The target was shikimate kinase from Sphingobacteriaceae, with the sequence: MLTRHIFLIGFMGVGKTTNGKKLADLLNSNFIDLDDLFVTQEGISISEYFGTHGEENFRQKEKEILQNLHKIAPAVIATGGGAPCFFDNMEWMNQNGITIYLQIPPKALAKRLANSKKSKRPLIQHLNEDEILTFINDKMMYRHPFYAKAHHHVNVIDLDLQQLVLTLGL

The starting minibinder had the sequence: MDVSELTREQLELYVRVFSRMLQGLAESPDISEGDRAAVAEIGAAVEAARQRGDLQEQVAILLRELPKKGLFLELEYPPYN

Co-folded model of the target and the binder:
């Protein structure tokens, strides 16, 4: 039984939701995707919210939803890729749960994104794999210092969730 | 990021990558009219800098305005499947 939240942190496409659901199943705990919770509470998509209210308002609401999680029973939480990088969110998560940085080599992530449904991702639609890698490296340069503050760091390529549970003492 | 610390090769790479990102957004039927207007505004500013031969300013505009207008949001929060 979880006594604290487990926050999964990392760049988009790293597998936070997939691994988070599996981890929650192993721990017999609830799973929460923070982005899904945002959509449920606000009644509109994140894209619509961002378009209507702007980034600053989106990040304020994201912080509120994240930090209100202290009011609910412990769960495995998949966070949005930007959430750790704003306000005191990373420190808050470290103080209020166990944080796990899911790492993926940038080349592997670029390959995953290049092989995805690019028609659903206009931002990368015209990029080849090397150009996607350039973008990932640029974004990671800014985000990695925030993600690296997590209590635990794991590489998703070699991730063994049963071993992770033992390492966490759960 | 301070664009004045980037080499010419790095500046050219950033312009190429981010301009192609902007093109993808401009061609998408799924972006809002507000986002489409933002894409056009950024594109016009980048083109004006290009006509002045100011490679550093092109990159500075792209790095500043794409996140500020929320245009990277689609990568982090893709539309419904």
């Amino acid at each position: 039984m979880l006594t604290r939240h487990i926050f999964l942190i990392g760049f988009m496409g790293v597998g936070k939701t997939t691994n988070g659901k599996k981890l929650a199943d192993l721990l017999n705990s609830n799973f929460i995707d923070l982005d899904d919770l945002f959509v449920t509470q606000e009644g509109i998509s994140i894209s619509e919210y961002f378009g209507t209210h702007g980034e600053e308002n989106f990040r304020q609401k994201e912080k509120e939803i994240l930090q209100n999680l202290h009011k609910i029973a412990p769960a495995v939480i998949a966070t949005g890729g930007g959430a750790p990088c704003f306000f005191d969110n990373m420190e808050w998560m470290n103080q209020n749960g166990i944080t796990i940085y899911l790492q993926i080599p940038p080349k592997a992530l670029a390959k995953r994104l290049a092989n995805s449904k690019k028609s659903k991702r206009p931002l990368i639609q015209h990029l080849n794999e090397d150009e996607i890698l350039t973008f990932i490296n640029d974004k990671m340069m800014y985000r990695h210092p925030f993600y690296a503050k997590a209590h635990h760091h794991v590489n998703v390529i070699d991730l063994d969730l049963q071993q992770l549970v033992l390492t966490l003492g759960l | 990021m301070d664009v004045s610390e980037l080499t010419r090769e790095q500046l050219e790479l950033y312009v190429r990558v981010f301009s192609r990102m902007l093109q993808g957004l401009a061609e998408s039927p799924d972006i809002s009219e507000g986002d489409r207007a933002a894409v056009a505004e950024i594109g016009a500013a980048v083109e004006a800098a290009r006509q002045r031969g100011d490679l550093q300013e092109q990159v500075a505009i792209l790095l500043r305005e794409l996140p500020k207008k929320g245009l990277f949001l689609e990568l982090e929060y893709p539309p419904y499947n």

All structures and all changes in binding described here were computed predictions, and none was checked by experiment.

## Design 1: positions 17, 69 and 75

The starting binder, the first baseline, received three edits: V to N at position 17, K to Y at position 69 and L to V at position 75. V17 had rested against target L127, E131 and T134, K69 had grazed target F50, and L75 had sat among target M12, L123, I124 and F135.

The design scored below the baseline and was set aside. No reliable binding arrangement emerged, so contacts could not explain the result.

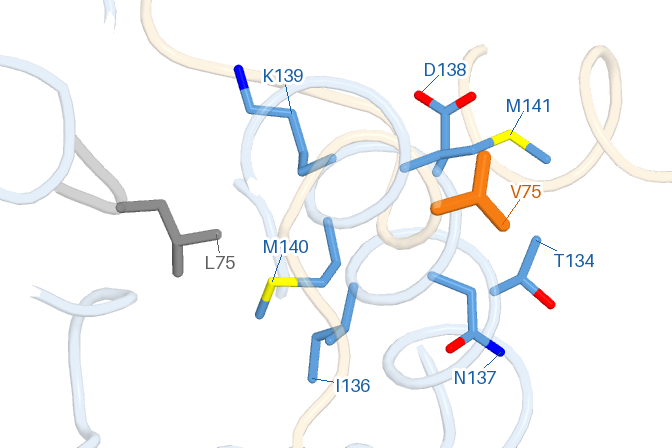
L to V at position 75, overlaid on the earlier pose near target T134, D138 and K139, with the old side chain gray, the new one orange and target residues blue. Each close-up shows one of several predicted models, with close polar atoms joined by dashes; the discussion ignores those that don't recur across predictions.

## Design 2: position 18

The edit was F to Y at position 18, in the binder's first helix, where F18 had only brushed target F135 and D138.

This design was superior by the score and became the baseline. Y18 formed a hydrogen bond with target D138. The added hydroxyl probably gave a ring already lying near the carboxylate a way to engage it.

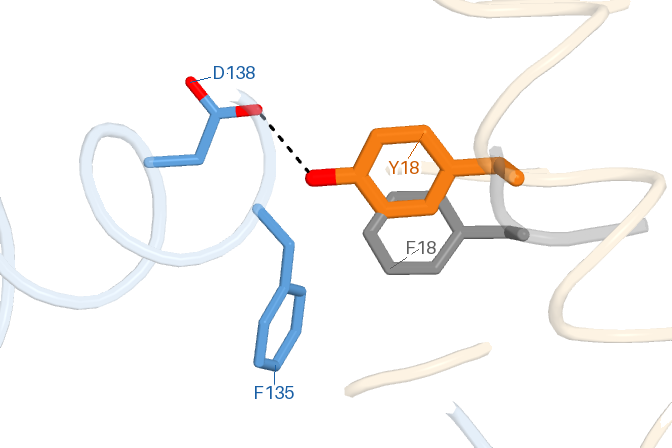
F to Y at position 18, beside target F135 and D138.

## Design 3: positions 14 and 20

The first helix took two edits, Y to R at position 14 and R to K at position 20. Y14 had touched target T134 and hydrogen-bonded to D138. R20 had lain against target L127 and formed a salt bridge with E131.

The design scored far above the baseline, and both edits were carried forward. R14 still touched target T134 and now made a salt bridge with D138, while K20 kept the arginine's partners and added target H126. Charge pairing and a better-fitting lysine were both plausible contributors, but neither edit was tested alone.

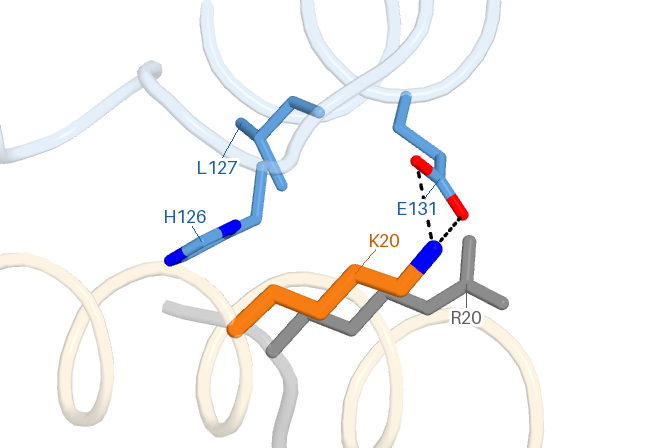
R to K at position 20, with target H126, L127 and E131.

## Design 4: positions 73 and 81

L to S at position 73, in the fourth helix, was paired with N to G at position 81, the binder's last residue. L73 had contacted target I46 and F50, whereas N81 had no lasting partner.

The pair was predicted to be neutral and was not retained. S73 still touched target F50 but not I46, and G81 remained free of the target. A large hydrophobic side chain seemed dispensable at position 73.

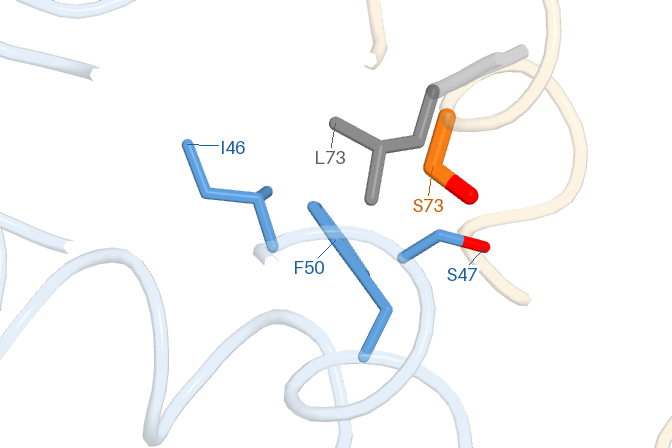
L to S at position 73, near target I46, S47 and F50.

## Design 5: position 72

The edit F to L at position 72 replaced a fourth-helix ring that had leaned on target L123 and F135.

The design scored about level with the baseline, which stood. L72 reached the same two residues, suggesting that hydrophobic contact here did not require an aromatic ring.

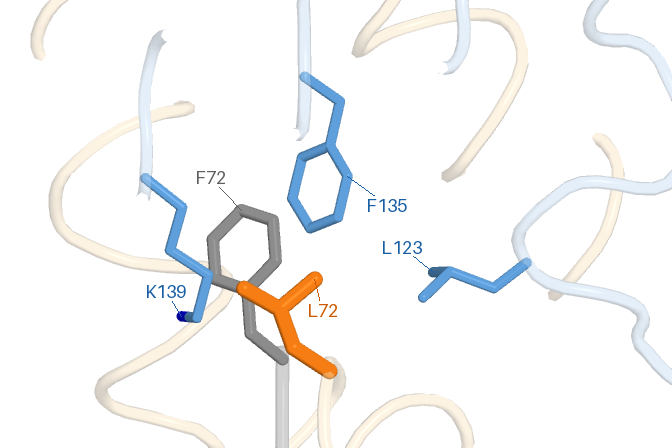
F to L at position 72, with target L123, F135 and K139.

## Design 6: position 75

Further along the fourth helix came L to I at position 75. The leucine had nestled among target M12, R121, L123, I124 and F135.

The score hardly moved, and the baseline kept its leucine. I75 held on to target M12, L123 and F135 but lost R121 and I124, and binder E76 lost salt bridges to target R59 and K139. An isomer that branches closer to the backbone apparently preserved enough of the hydrophobic contact.

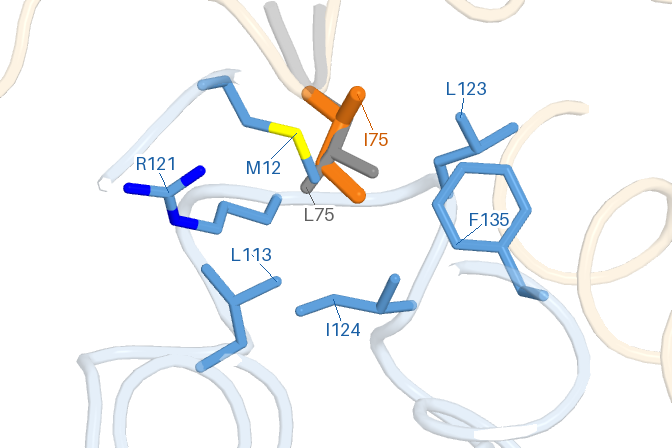
L to I at position 75, among target M12, R121, L123, I124 and F135.

## Design 7: positions 17, 18 and 25

This design combined V to L at position 17, Y to F at position 18 and L to K at position 25, all in the first helix. V17 had touched target L127, E131 and T134, Y18 had hydrogen-bonded to target D138, and L25 had met target L123.

It was inferior by the score and was dropped. L17 lost target L127, F18 had no steady partner, and K25 only skimmed target P122 and L123. Removing the hydroxyl undid the gain of design 2 and probably contributed, while the shares of the other edits remained unknown.

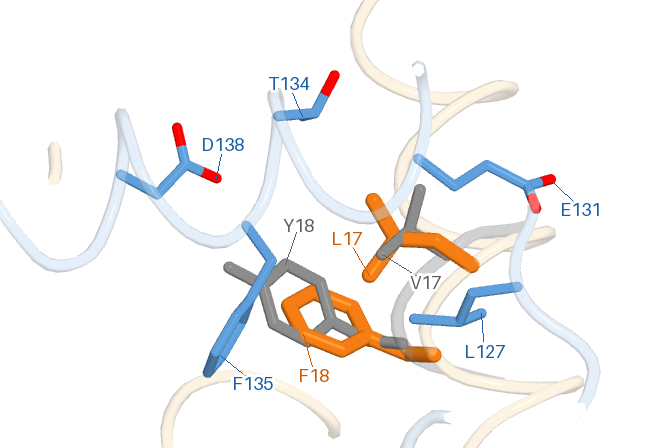
V to L at position 17 and Y to F at position 18, with target L127, E131, T134 and D138.

## Design 8: positions 20 and 23

The edits were K to H at position 20 and Q to N at position 23. K20 had lain along target H126 and L127 and paired its charge with E131. Q23, a helical turn away, had also touched target H126.

Together they were predicted to be deleterious, and neither was kept. H20 preserved the contacts with target H126 and L127 but offered E131 a hydrogen bond in place of the salt bridge, and N23 scarcely reached H126. Histidine's weaker tendency to carry charge, asparagine's shorter reach, or both could have been responsible.

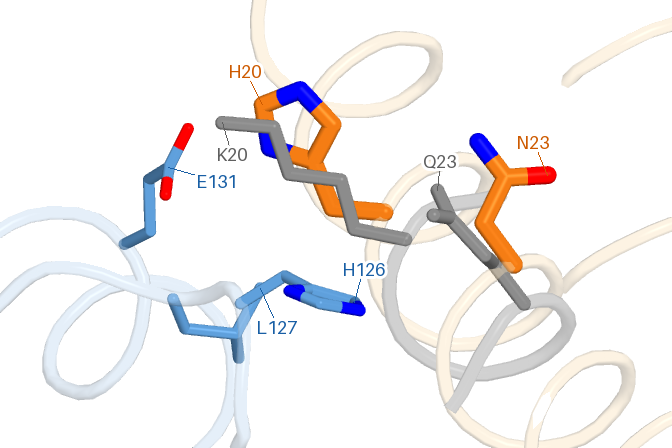
K to H at position 20 and Q to N at position 23, beside target H126, L127 and E131.

## Design 9: positions 23, 40 and 74

Three helices were edited at once, with Q to R at position 23, A to R at position 40 and E to L at position 74. Q23 had touched target H126 and E74 had touched target P122. A40, in the second helix, had made no stable contact.

The design scored above the baseline and replaced it. R23 added a hydrogen bond to target H126, L74 lay against target F50, and R40 found no partner. Nearby, binder L73 traded target I46 for E55 and F58, and binder E76 lost its salt bridge to target R59. The new hydrogen bond or the meeting of leucine and aromatic ring may have helped, but no single edit could be credited.

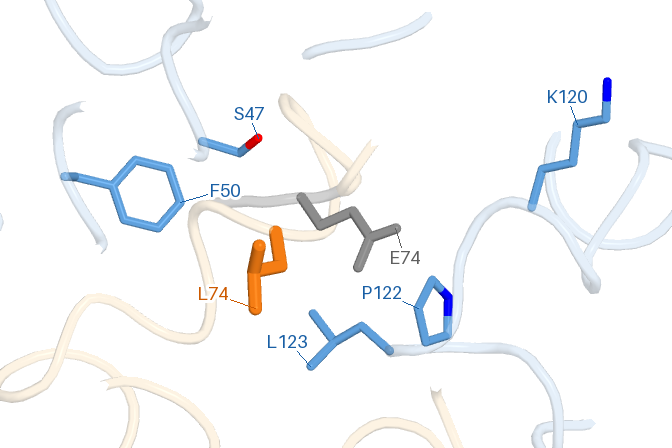
E to L at position 74, with target F50, K120, P122 and L123.

## Design 10: position 73

The edit was L to R at position 73, where the leucine had been touching target F50, E55 and F58.

It was predicted to be neutral, leaving the baseline unchanged. R73 touched only target F50 and made no salt bridge with E55, while binder L74 lost its own contact with F50. As with serine, the leucine's extra packing appeared to matter little.

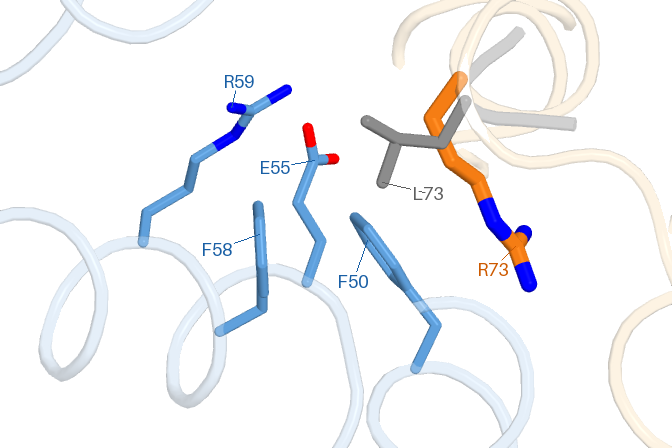
L to R at position 73, near target F50, E55, F58 and R59.

## Design 11: position 21

The edit M to F at position 21 altered a first-helix residue that had fitted against target L123, L127 and F135.

The design scored far below the baseline and was discarded. F21 retained only target L123, binder R23 lost target H126, and binder L25 lost target P122. Although both side chains are hydrophobic, a rigid ring probably could not follow the contour that flexible methionine had filled.

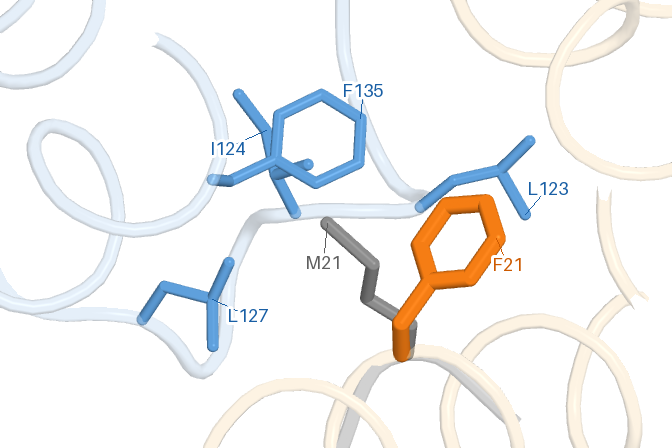
M to F at position 21, among target L123, I124, L127 and F135.

## Design 12: positions 28, 75 and 77

This design joined S to Q at position 28, L to P at position 75 and Y to E at position 77. S28, in a loop, had touched target P122, and L75 had contacted target M12, I124 and F135. Y77, just past the fourth helix, had hydrogen-bonded to target D35 and rested on I46, F50 and F58.

The combination was predicted to be strongly deleterious and was not adopted. The binder shifted on the target: Q28 stayed with P122, P75 touched only R121, and E77 moved to target G15 and hydrogen-bonded to the backbone of K16 and T17. Proline may have distorted the helix, and a carboxylate would be expected to repel target D35, but these effects were not separated.

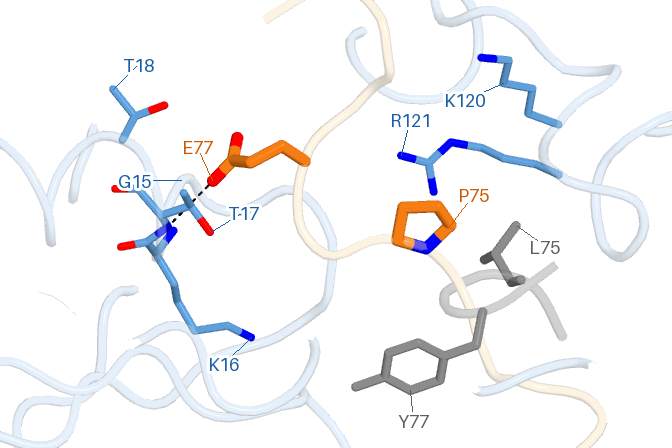
Y to E at position 77 and L to P at position 75, with the old binder overlaid on the new pose near target G15, K16, T17 and R121.

## Design 13: positions 72, 75 and 77

The edits were F to V at position 72, L to Y at position 75 and Y to H at position 77. On the target, F72 had touched F135 and K139, L75 had met M12, I124 and F135, and Y77 had engaged D35, I46, F50 and F58.

By the score this design was inferior, so the baseline stood. V72 made only glancing contacts, and Y75 exchanged target I124 for R121 and L123. H77 kept the hydrogen bond to target D35 but lost F50 and F58. Reduced packing against the target's aromatic rings was a possible cause, though it could not be assigned to one edit.

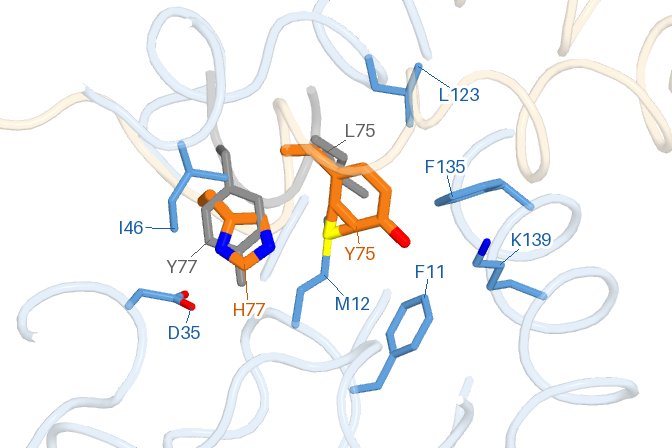
L to Y at position 75 and Y to H at position 77, with target M12, D35, I46, L123 and F135.

## Design 14: position 73

The edit L to Y at position 73 replaced the leucine lying against target F50, E55 and F58.

The design scored much like the baseline and was not carried forward. Y73 contacted target F50 alone. Small, charged and aromatic replacements had all kept that contact at no evident cost, which suggested a permissive position.

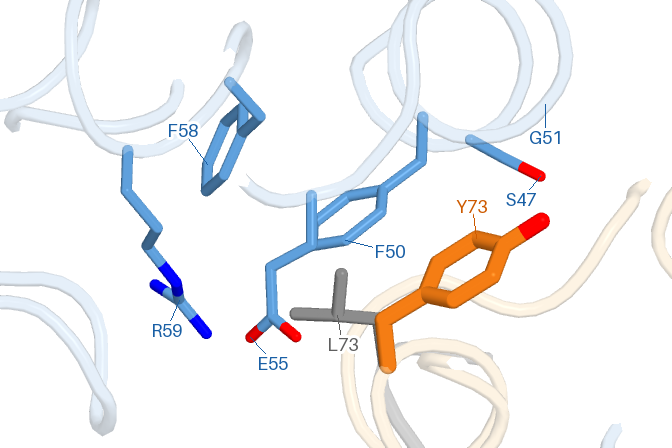
L to Y at position 73, near target S47, F50, E55 and F58.

## Design 15: position 21

Here the edit was M to R at position 21, where methionine had bridged target L123, L127 and F135.

The design was far inferior by the score, and methionine stayed. R21 touched only target P122 and the binder shifted, with V17 losing target T134 and K20 losing target H126 and L127. Arginine is flexible, but burying its charge against a hydrophobic patch was probably too costly.

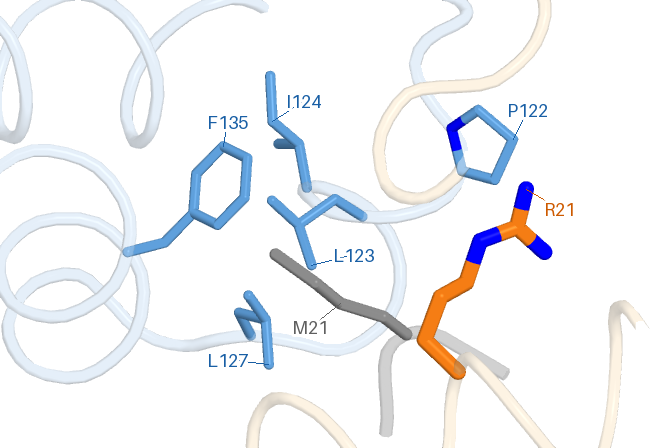
M to R at position 21, with target P122, L123, L127 and F135.

## Design 16: position 23

The edit was R to P at position 23. The arginine had lain against target H126 and hydrogen-bonded to it.

This edit was predicted to be highly deleterious and was rejected. P23 made no lasting contact, binder V17 lost target T134, and binder K20 no longer packed against target H126 or E131. Proline lacks the amide hydrogen needed within a helix, so it likely disturbed the neighbouring contacts through the backbone.

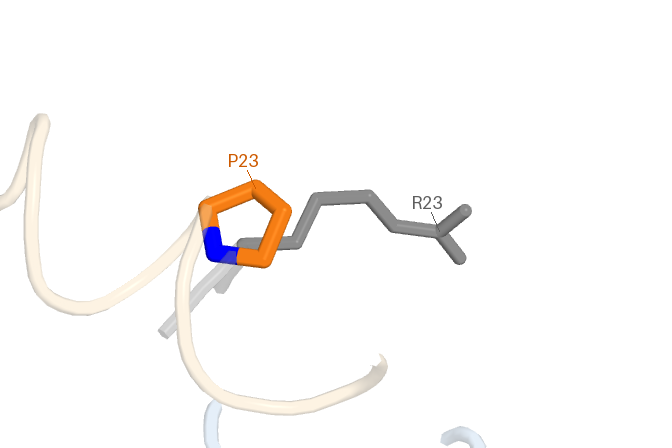
R to P at position 23, with the old binder overlaid on the new pose and no target residue near enough to be drawn.

## Design 17: position 23

The same arginine, with its packing and hydrogen bond to target H126, underwent the edit R to M at position 23.

The score was essentially unchanged, and the baseline retained arginine. M23 rested on target H126 without a hydrogen bond. A long side chain suited to a helix thus seemed sufficient, which supported a backbone explanation for the proline result.

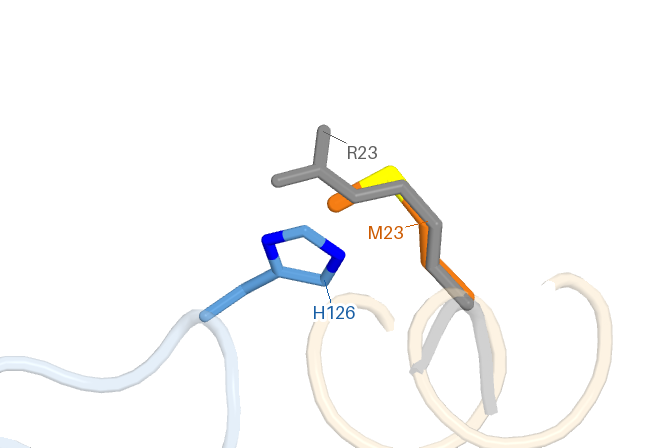
R to M at position 23, beside target H126.

## Design 18: positions 21 and 72

M to R at position 21 was combined with F to Y at position 72. M21 had contacted target L123, L127 and F135, and F72 had contacted target F135 and K139.

The design scored far below the baseline and was not kept. It could not be placed reliably on the target, so its contacts were unknown. R21 alone had been very costly in design 15 and could have accounted for the result, leaving the effect of Y72 open.

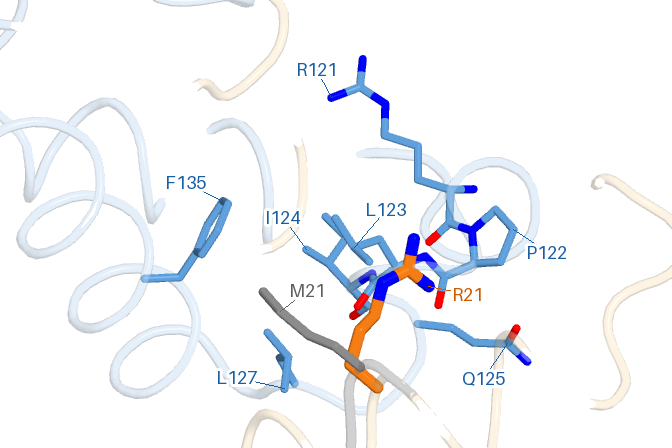
M to R at position 21, overlaid on the earlier pose near target P122, L123, L127 and F135.

## What the predictions favored

Design 9 was the best overall and scored far above the start. It carried R14, Y18, K20, R23, R40 and L74, and its sequence was: MDVSELTREQLELRVRVYSKMLRGLAESPDISEGDRAAVREIGAAVEAARQRGDLQEQVAILLRELPKKGLFLLLEYPPYN

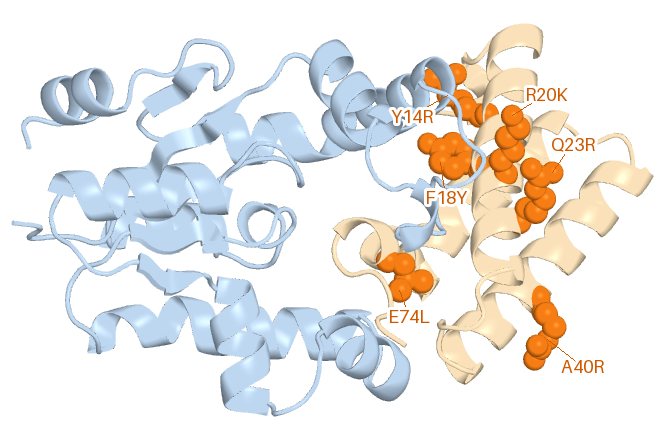
The whole final complex, with the target pale blue, the binder pale orange and the side chains that differ from the start as orange spheres.

The predictions favored a first helix that combined hydrophobic fit with partners for the target's acidic residues. Flexible M21 lay against target L123, L127 and F135, with V17 alongside. Positively charged R14 and K20 paired with target D138 and E131, respectively, and the hydroxyl of Y18 also engaged D138. Position 23 was served by a long side chain, arginine or methionine, that reached target H126.

Around the fourth helix, the predictions favored leucine or isoleucine at position 75 against target M12 and F135, and phenylalanine or leucine at position 72. Tyrosine at position 77 appeared to suit target D35 and the hydrophobic residues beside it, although it was replaced only alongside other edits. Position 73 tolerated varied chemistry.

The clearest things to avoid for predicted binding were phenylalanine or arginine at position 21 and proline at position 23. Combinations that shortened the side chains at positions 20 and 23, or replaced both L75 and Y77, were also disfavored.